Reshaping an antibody Fv against a Rhodopseudomonas OmpR/PhoB-type domain

A tryptophan in a loop was the most distinctive residue of this site on an OmpR/PhoB-type domain-containing protein from Rhodopseudomonas. Every structure and outcome here reflected a prediction model's view of the interface, with nothing measured in a lab.

Target: MSDVVSKAYHQATVAELHRQIATMQETIVDLRRKLVPQKPRFPNAWKLSAPQDRMLAALIDSAPIAVSHERLMIAACGRTGGDILPNTLTMHVSLLRRRLLTLGFGRVESHWNVGYFLSDATAGTIKLEAARALAVTREMAS

Starting Fv: VH: EVQLVESGGGLVKPGGSLKLSCAASGFTVSNHYMSWVRQTPEKRLELVAHINPGSGDTYYPDTVKGRFTISRDNAKNTLYLQMSSLKSEDTAMYYCTRISSSSGSLDYWGQGTTLTVSS VL: DIVMTQSHKFMSTSVGDRVSITCKASQDISDELAWYQQRPGQSPKLLIYSASTRHTGVPDRFTGSGSGTDFTFTISSVQAEDLAVYYCQQSNMSSITFGGGTKLEIK

Modelled complex:
């Protein structure tokens, strides 16, 4: 029986697919940035900086699949891979983690050696709270 | 239930070679990041290799790169460290460890096996 | 490489005391830090990960705090069996490095 060998091959294939998905997602984000400036996606009341809003959006769109270190840096900086300093990404993730904690949300999780992600539960909660808060804001503005 | 058991340590002259083994039980080695961590006589800890789940991509710090090779035998659920061109600085207790993919912490450690490199 | 510094190589305390061990990273590592206990003759054992989360089965007298570059490990009431060397370890992104260790001696 070769179940152990089959599992190893499957996991290697899944890891490669995750890398390919991450690359394609980076291309899509980059093209959108070059064509039209993105509006803030989350409520102003959350006081997310522009990098934090972009990072959170990338994490939400990919959840629960990890966003690679490089792709998340591109989201944070709004550039096509121009900043390669690792401590810049860590600083942005640290600040986003602190903001999410203040807002009462779950933590941006690490996939060590790959990137960062939100669990389905955390991403779902953030989506619901954002939709509710934005709906209230539209009613008050009208 | 998770257990890691290292073996294969011993006394080797400078320039020699030695292969360490780590028998794992309670989990499937190829589903996890696995690593070797050594503890010097001065009690410093340092990572000397890790291997990715699935793909088997490997990593080595510059201090051992080109001299050490981490590998696994999935059928035997066993991790290996092949060491060559050994130096006195390689004298240490070598631990087999598992790396948590969620935190990068080392959640399981074996009891260790000792390598002594002495002329 | 990210250098992890534990400024005190040795600390003395008494049973029942509160003791804190510090660890400093050479750059921001967010909260990606772990603490290990190594009792004499034993292998290291994970106590805390992600700066403040206790590993399964770890007594609540062991706590961790900090983020960024400055981290603290605290034993709220030291027990005789807490005689050990304590190591911090960072796991930022793809990197793993350890502090030099702090040996806790019980008077």
């Amino acid at each position: 029986m070769s179940d152990v060998v089959s599992k190893a091959y499957h996991q290697a294939t899944v890891a490669e697919l995750h890398r390919q998905i991450a690359t394609m997602q980076e291309t899509i984000v980059d093209l959108r940035r070059k064509l039209v400036p993105q509006k803030p996606r989350f409520p102003n009341a959350w006081k997310l900086s522009a990098p934090q809003d972009r990072m959170l959006a990338a994490l939400i769109d990919s959840a629960p699949i990890a966003v690679s270190h490089e792709r998340l840096m591109i989201a944070a900086c709004g550039r096509t891979g121009g900043d390669i300093l690792p401590n810049t990404l860590t600083m942005h993730v640290s600040l986003l983690r602190r903001r999410l904690l203040t807002l009462g949300f779950g933590r941006v999780e690490s996939h060590w050696n790959v990137g960062y992600f939100l669990s389905d539960a955390t991403a779902g909660t953030i989506k619901l709270e954002a939709a509710r808060a934005l709906a209230v804001t539209r009613e008050m503005a009208s | 239930e998770v257990q890691l058991v290292e073996s294969g340590g011993g006394l080797v002259k400078p320039g020699g070679s030695l292969k360490l083994s780590c028998a794992a039980s309670g989990f499937t080695v190829s589903n996890h990041y696995m690593s070797w961590v050594r503890q010097t006589p001065e009690k410093r800890l340092e990572l000397v290799a890790h291997i990715n789940p699935g793909s088997g991509d490997t990593y080595y710090p510059d201090t051992v790169k080109g001299r050490f090779t981490i590998s696994r035998d999935n059928a035997k659920n066993t991790l290996y460290l092949q060491m060559s061109s050994l130096k006195s600085e390689d004298t240490a207790m070598y631990y087999c460890t598992r790396i948590s993919s969620s935190s990068g912490s080392l959640d399981y450690w074996g009891q260790g096996t000792t390598l002594t490199v002495s002329s | 490489d990210i250098v992890m510094t534990q400024s005190h190589k040795f600390m003395s305390t008494s049973v029942g005391d509160r003791v804190s061990i510090t660890c400093k990273a050479s750059q921001d590592i967010s909260d990606e830090l772990a603490w290990y206990q190594q009792r004499p003759g034993q292998s290291p054992k994970l106590l805390i990960y992600s700066a403040s989360t206790r590993h399964t089965g770890v007594p609540d007298r062991f706590t961790g705090s900090g983020s960024g570059t400055d981290f603290t490990f605290t034993i709220s009431s030291v027990q005789a069996e807490d005689l050990a060397v304590y190591y911090c370890q960072q796991s930022n992104m793809s990197s793993i490095t350890f502090g030099g260790g702090t040996k806790l001696e019980i008077k």

Numbering ran sequentially along each chain, and residues without a chain label belong to the target. That tryptophan, Trp112, met both antibody chains, while the light chain also reached the helix carrying Thr90, Ser94 and Arg97. Each design was compared with the parent, meaning the best design so far.

The first design changed heavy-chain asparagine 31 to arginine, glycine 54 to methionine and serine 102 to tyrosine. Only the serine touched the target, grazing Ser110. Scoring suggested much poorer binding. No reliable pose emerged, and the old contacts did not explain why.

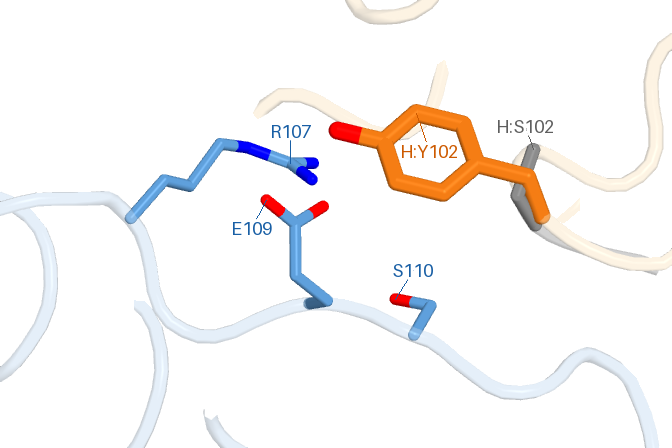
Heavy-chain serine 102 to tyrosine, overlaid on the parent's pose near Arg107, Glu109 and Ser110, with the old side chain gray, the new orange and the target blue. In every panel, a dashed line is a polar contact in that particular model; the text goes by what most predictions agree on, which may be fewer bonds.

Next came heavy-chain serine 102 to glutamine, with light-chain serine 30 to aspartate, methionine 93 to phenylalanine and serine 94 to asparagine. The light-chain originals contacted Ser94 and Arg97, His69 and the tryptophan loop, and Asn113, respectively. Predicted engagement fell. The phenylalanine added packing and the aspartate paired with Arg97, but light-chain Glu32 lost its salt bridge and position 94 its hydrogen bond, possibly outweighing those gains.

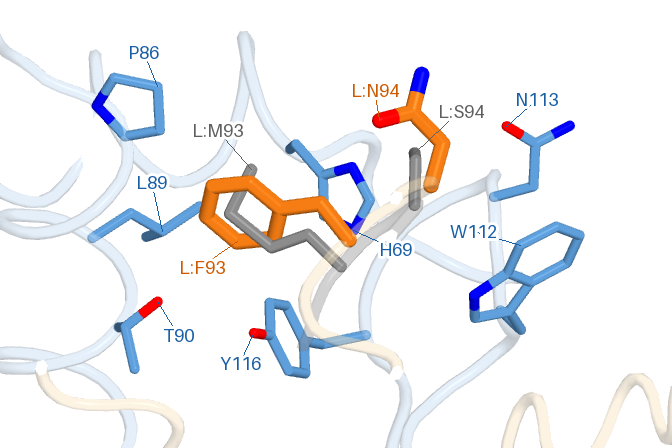
Light-chain methionine 93 to phenylalanine and serine 94 to asparagine, near His69, Asn113 and Tyr116.

Another design changed heavy-chain serine 30 to glycine, tyrosine 33 to phenylalanine, serine 100 to asparagine and serine 101 to glycine. The tyrosine and serine 101 both hydrogen-bonded to Trp112's backbone. The set was predicted to lower affinity sharply. The model found no convincing placement, perhaps because the hydroxyl was gone or glycine loosened CDR-H3.

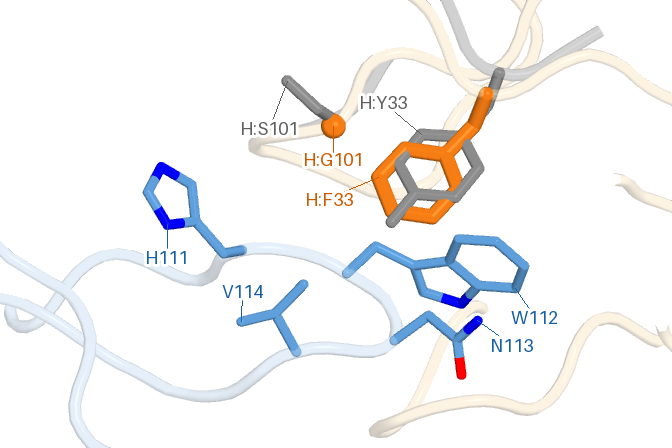
Heavy-chain tyrosine 33 to phenylalanine and serine 101 to glycine, beside Trp112 and Asn113.

Heavy-chain serine 30 to alanine, tyrosine 33 to threonine and serine 102 to asparagine came with light-chain serine 94 to lysine. The tyrosine had lain against Trp112 and Asn113, and serine 94 had hydrogen-bonded to Asn113. Scoring pointed to poorer binding. Threonine hardly reached Trp112 and lysine moved onto it, so lost ring packing and Asn113 contacts were plausible costs.

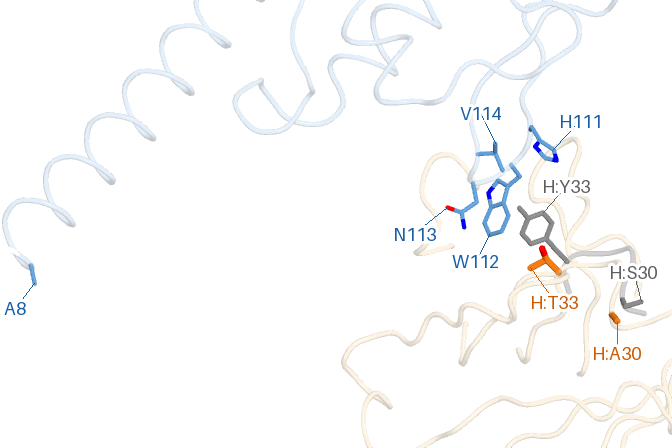
Heavy-chain tyrosine 33 to threonine and serine 30 to alanine, with Trp112 and Asn113.

Heavy-chain serine 101 to proline and aspartate 107 to tyrosine were combined with light-chain serine 30 to aspartate and serine 95 to threonine. Serines 101 and 30 hydrogen-bonded to Trp112 and Arg97, serine 95 brushed Trp112, and aspartate 107 touched nothing steadily. Modelled engagement improved, making this the parent.

The proline kept its backbone bond, added packing on His111 and may have stiffened CDR-H3. The threonine gained a backbone hydrogen bond to Trp112 as light-chain Ser91 lost one, and the new aspartate took over Arg97 from light-chain Asp31 and Glu32. No single replacement could be credited.

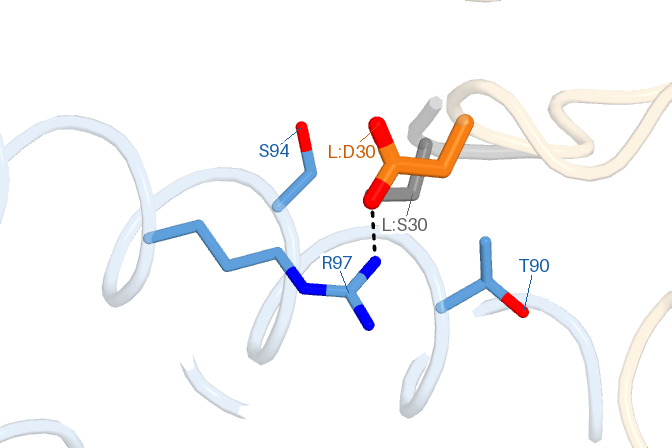
Light-chain serine 30 to aspartate, near Thr90, Ser94 and Arg97.

Light-chain isoleucine 96 to leucine altered one side chain resting on Trp112. It was predicted to be strongly affinity-lowering, with no dependable pose. Since these residues are isomers, branching probably mattered beyond hydrophobicity alone.

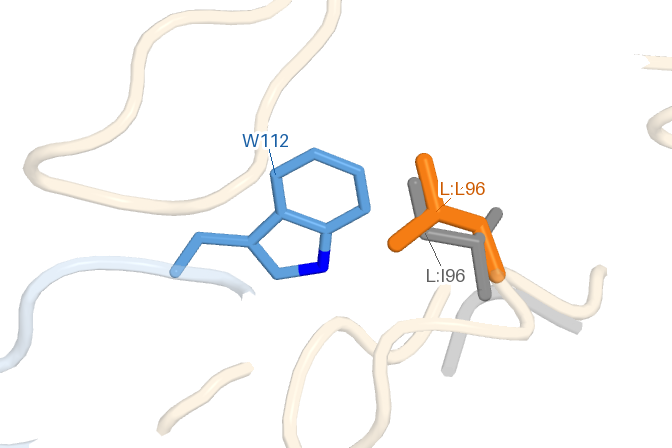
Light-chain isoleucine 96 to leucine, beside Trp112.

Heavy-chain proline 101 to tyrosine accompanied light-chain glutamine 27 to tyrosine and threonine 95 to isoleucine. The proline and threonine held Trp112, while the glutamine skimmed Asn87. Scoring suggested far weaker binding. The complex was left uncertain, possibly through crowding around the tryptophan.

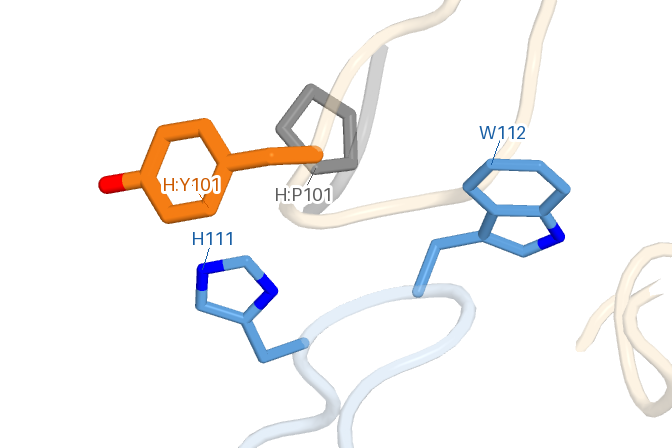
Heavy-chain proline 101 to tyrosine, near His111 and Trp112.

Heavy-chain isoleucine 99 to valine trimmed one carbon from a residue packed against Trp112. Predicted engagement dropped steeply. Valine still touched the tryptophan, but heavy-chain Tyr33 lost its packing on Trp112 and Asn113, suggesting that isoleucine supported the surrounding fit.

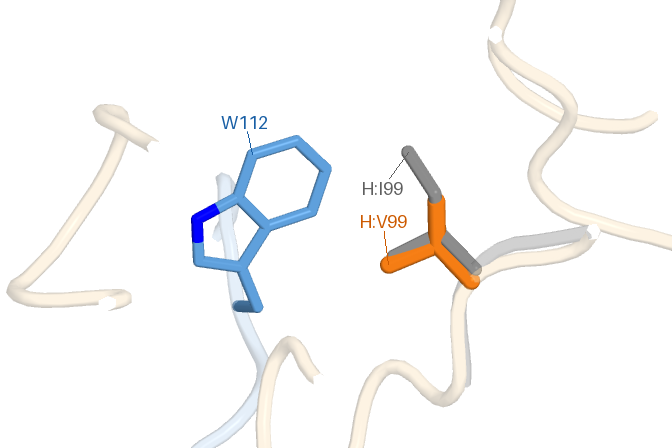
Heavy-chain isoleucine 99 to valine, beside Trp112.

Heavy-chain proline 101 to asparagine and serine 102 to leucine joined light-chain aspartate 30 to tyrosine and aspartate 31 to tryptophan. The proline contacted His111 and Trp112, and the aspartates paired with Arg97 and Arg107. Computed affinity was much lower. No credible pose remained, perhaps because two salt bridges and the proline went together.

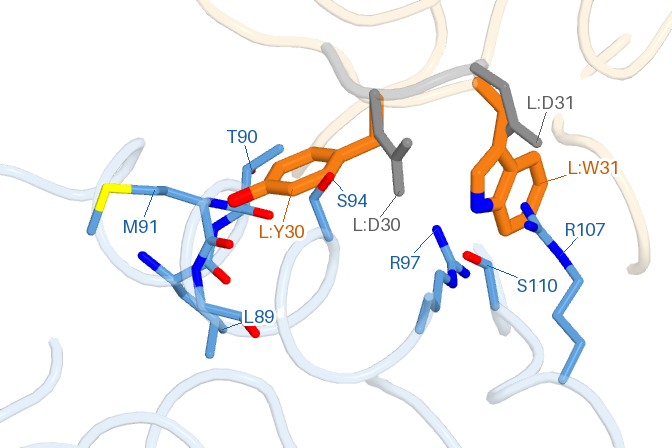
Light-chain aspartate 30 to tyrosine and aspartate 31 to tryptophan, overlaid on the parent's pose near Arg97 and Arg107.

The next design changed light-chain glutamine 27 to threonine, aspartate 30 to alanine and methionine 93 to leucine. The aspartate paired with Arg97, and the methionine lay on His69 and Leu89. Scoring suggested roughly unchanged binding, and the parent stayed. Leucine packed against His69, Pro86 and Tyr116, while alanine gave up the salt bridge, which was apparently dispensable or offset.

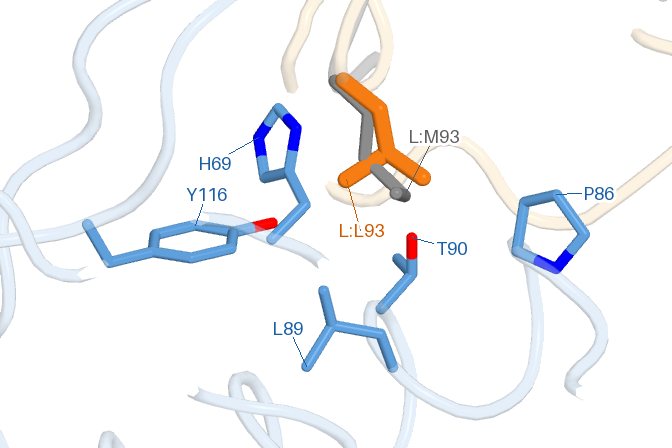
Light-chain methionine 93 to leucine, among His69, Pro86, Leu89 and Tyr116.

Heavy-chain serine 100 to aspartate went in with light-chain glutamate 32 to alanine and asparagine 92 to aspartate. The serine had no steady contact, and the other two hydrogen-bonded to Ser110 and Thr90, respectively. Predicted engagement rose, giving a new parent. Light-chain Asp92 kept its bond and also packed on Thr90, and light-chain Asp30 gained a bond to Ser94. Neither other replacement made steady contact, so a closer fit along the helix may have helped.

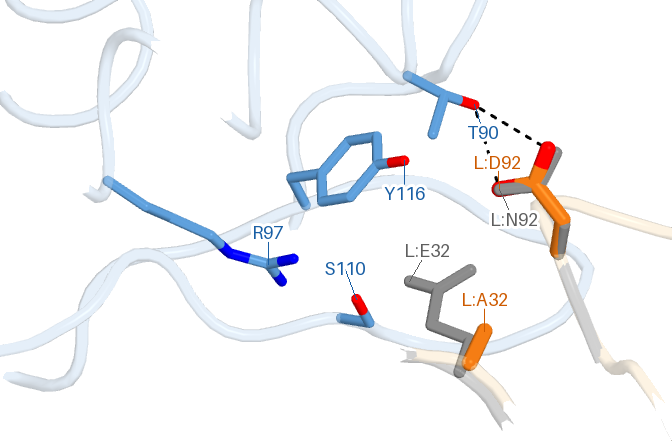
Light-chain asparagine 92 to aspartate and glutamate 32 to alanine, near Thr90, Arg97 and Ser110.

Light-chain aspartate 30 to asparagine, aspartate 31 to glutamate, aspartate 92 to serine and threonine 95 to isoleucine followed. The originals engaged Ser94 and Arg97, Arg107, Thr90 and Trp112, respectively. The combination was predicted to cut affinity heavily. Its placement was unresolved, and disturbing so many polar contacts at once obscured the cause.

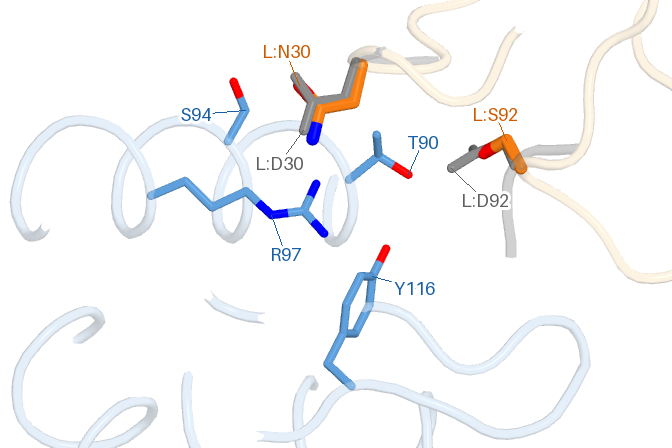
Light-chain aspartate 30 to asparagine and aspartate 92 to serine, overlaid on the parent's pose near Thr90, Ser94 and Arg97.

Light-chain threonine 95 to asparagine changed a residue with a backbone hydrogen bond to Trp112. Scoring suggested much poorer binding. That bond vanished and, despite new bonds nearby, light-chain Met93 lost its contacts with His69 and Asn113. The threonine probably helped shape CDR-L3.

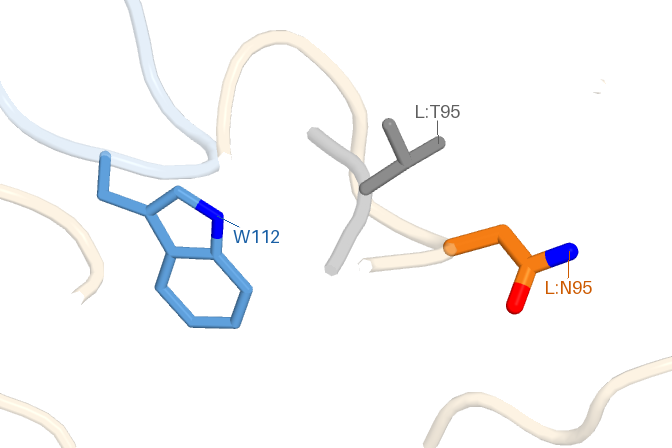
Light-chain threonine 95 to asparagine, beside Trp112.

Heavy-chain tyrosine 33 to arginine replaced the ring covering Trp112 and Asn113. Modelled engagement was greatly reduced, with no trustworthy pose. A flexible, charged side chain was probably a poor substitute for that flat surface.

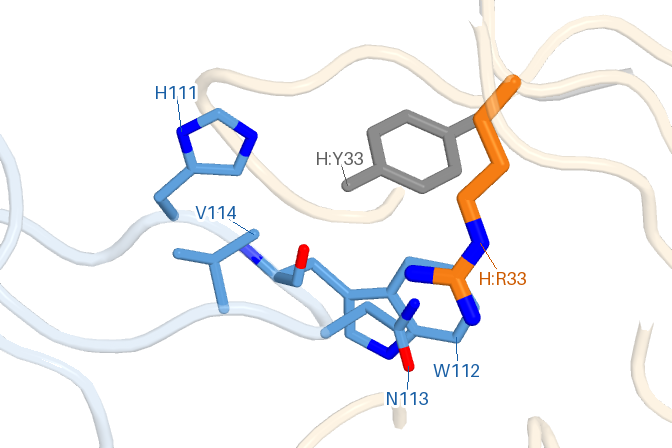
Heavy-chain tyrosine 33 to arginine, overlaid on the parent's pose near Trp112 and Asn113.

Heavy-chain tyrosine 33 to valine and serine 102 to aspartate were paired with light-chain aspartate 30 to glutamate and isoleucine 96 to valine. The tyrosine and isoleucine flanked Trp112, and aspartate 30 held Ser94 and Arg97. Predicted affinity fell sharply. The model could not settle the complex, plausibly because two tryptophan neighbors shrank together.

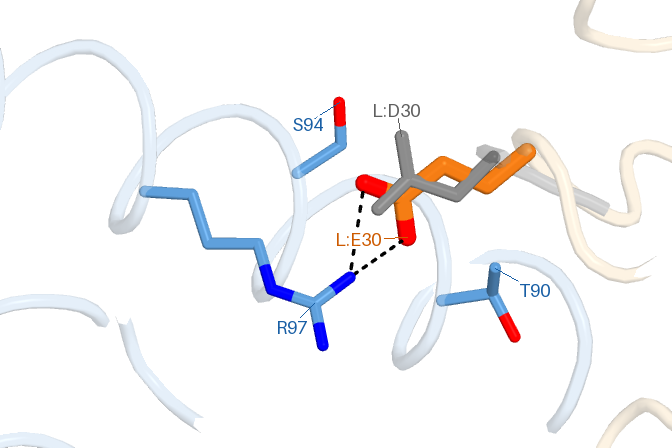
Light-chain aspartate 30 to glutamate, near Ser94 and Arg97.

Light-chain aspartate 31 to tryptophan, this time alone, replaced Arg107's salt-bridge partner. Scoring indicated far poorer binding, without a reliable pose. Lost charge, added bulk or both could have been responsible.

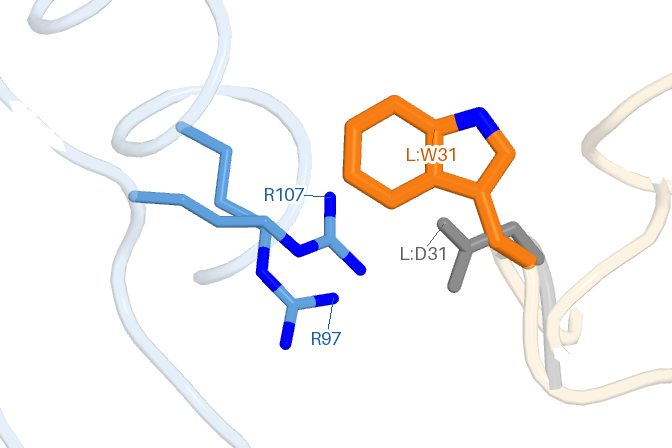
Light-chain aspartate 31 to tryptophan, overlaid on the parent's pose near Arg97 and Arg107.

Light-chain aspartate 28 to phenylalanine changed a residue that only grazed Thr90 and Met91. Predicted engagement improved, and the replacement was kept. The ring packed on Thr90, Met91 and Ser94, probably covering nonpolar helix surface that suited a carboxylate poorly.

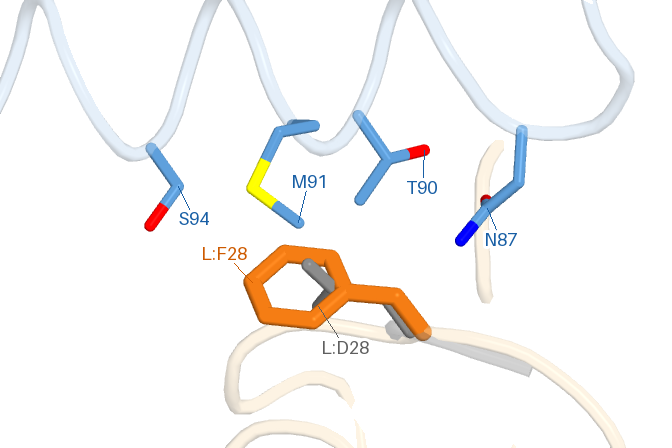
Light-chain aspartate 28 to phenylalanine, near Thr90, Met91 and Ser94.

That design was the overall best, with a confidently modelled interface and far better predicted binding than the start. It carried heavy-chain Asp100, Pro101 and Tyr107, and light-chain Phe28, Asp30, Ala32, Asp92 and Thr95.

Final Fv: VH: EVQLVESGGGLVKPGGSLKLSCAASGFTVSNHYMSWVRQTPEKRLELVAHINPGSGDTYYPDTVKGRFTISRDNAKNTLYLQMSSLKSEDTAMYYCTRIDPSSGSLYYWGQGTTLTVSS VL: DIVMTQSHKFMSTSVGDRVSITCKASQFIDDALAWYQQRPGQSPKLLIYSASTRHTGVPDRFTGSGSGTDFTFTISSVQAEDLAVYYCQQSDMSTITFGGGTKLEIK

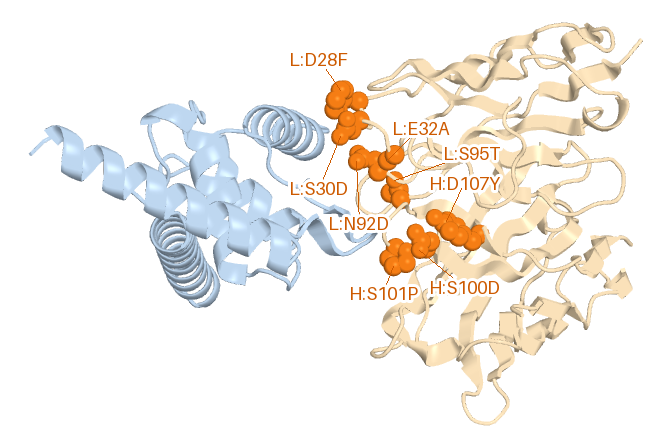
The final complex, with the target pale blue, the binder pale orange and side chains differing from the start as orange spheres.

The predictions favored a precise fit around Trp112: an aromatic tyrosine at heavy-chain 33, isoleucines at heavy-chain 99 and light-chain 96, and backbone hydrogen bonds from heavy-chain Pro101 and light-chain Thr95. Along the helix they favored an aromatic ring at light-chain 28 and a hydrophobic side chain at light-chain 93, near His69. Light-chain aspartates 30, 31 and 92 met Arg97, Arg107 and Thr90, although only position 31 was tested alone. The things to avoid were bulk in place of Arg107's acidic partner and even conservative replacements of the two isoleucines or of the threonine beside Trp112.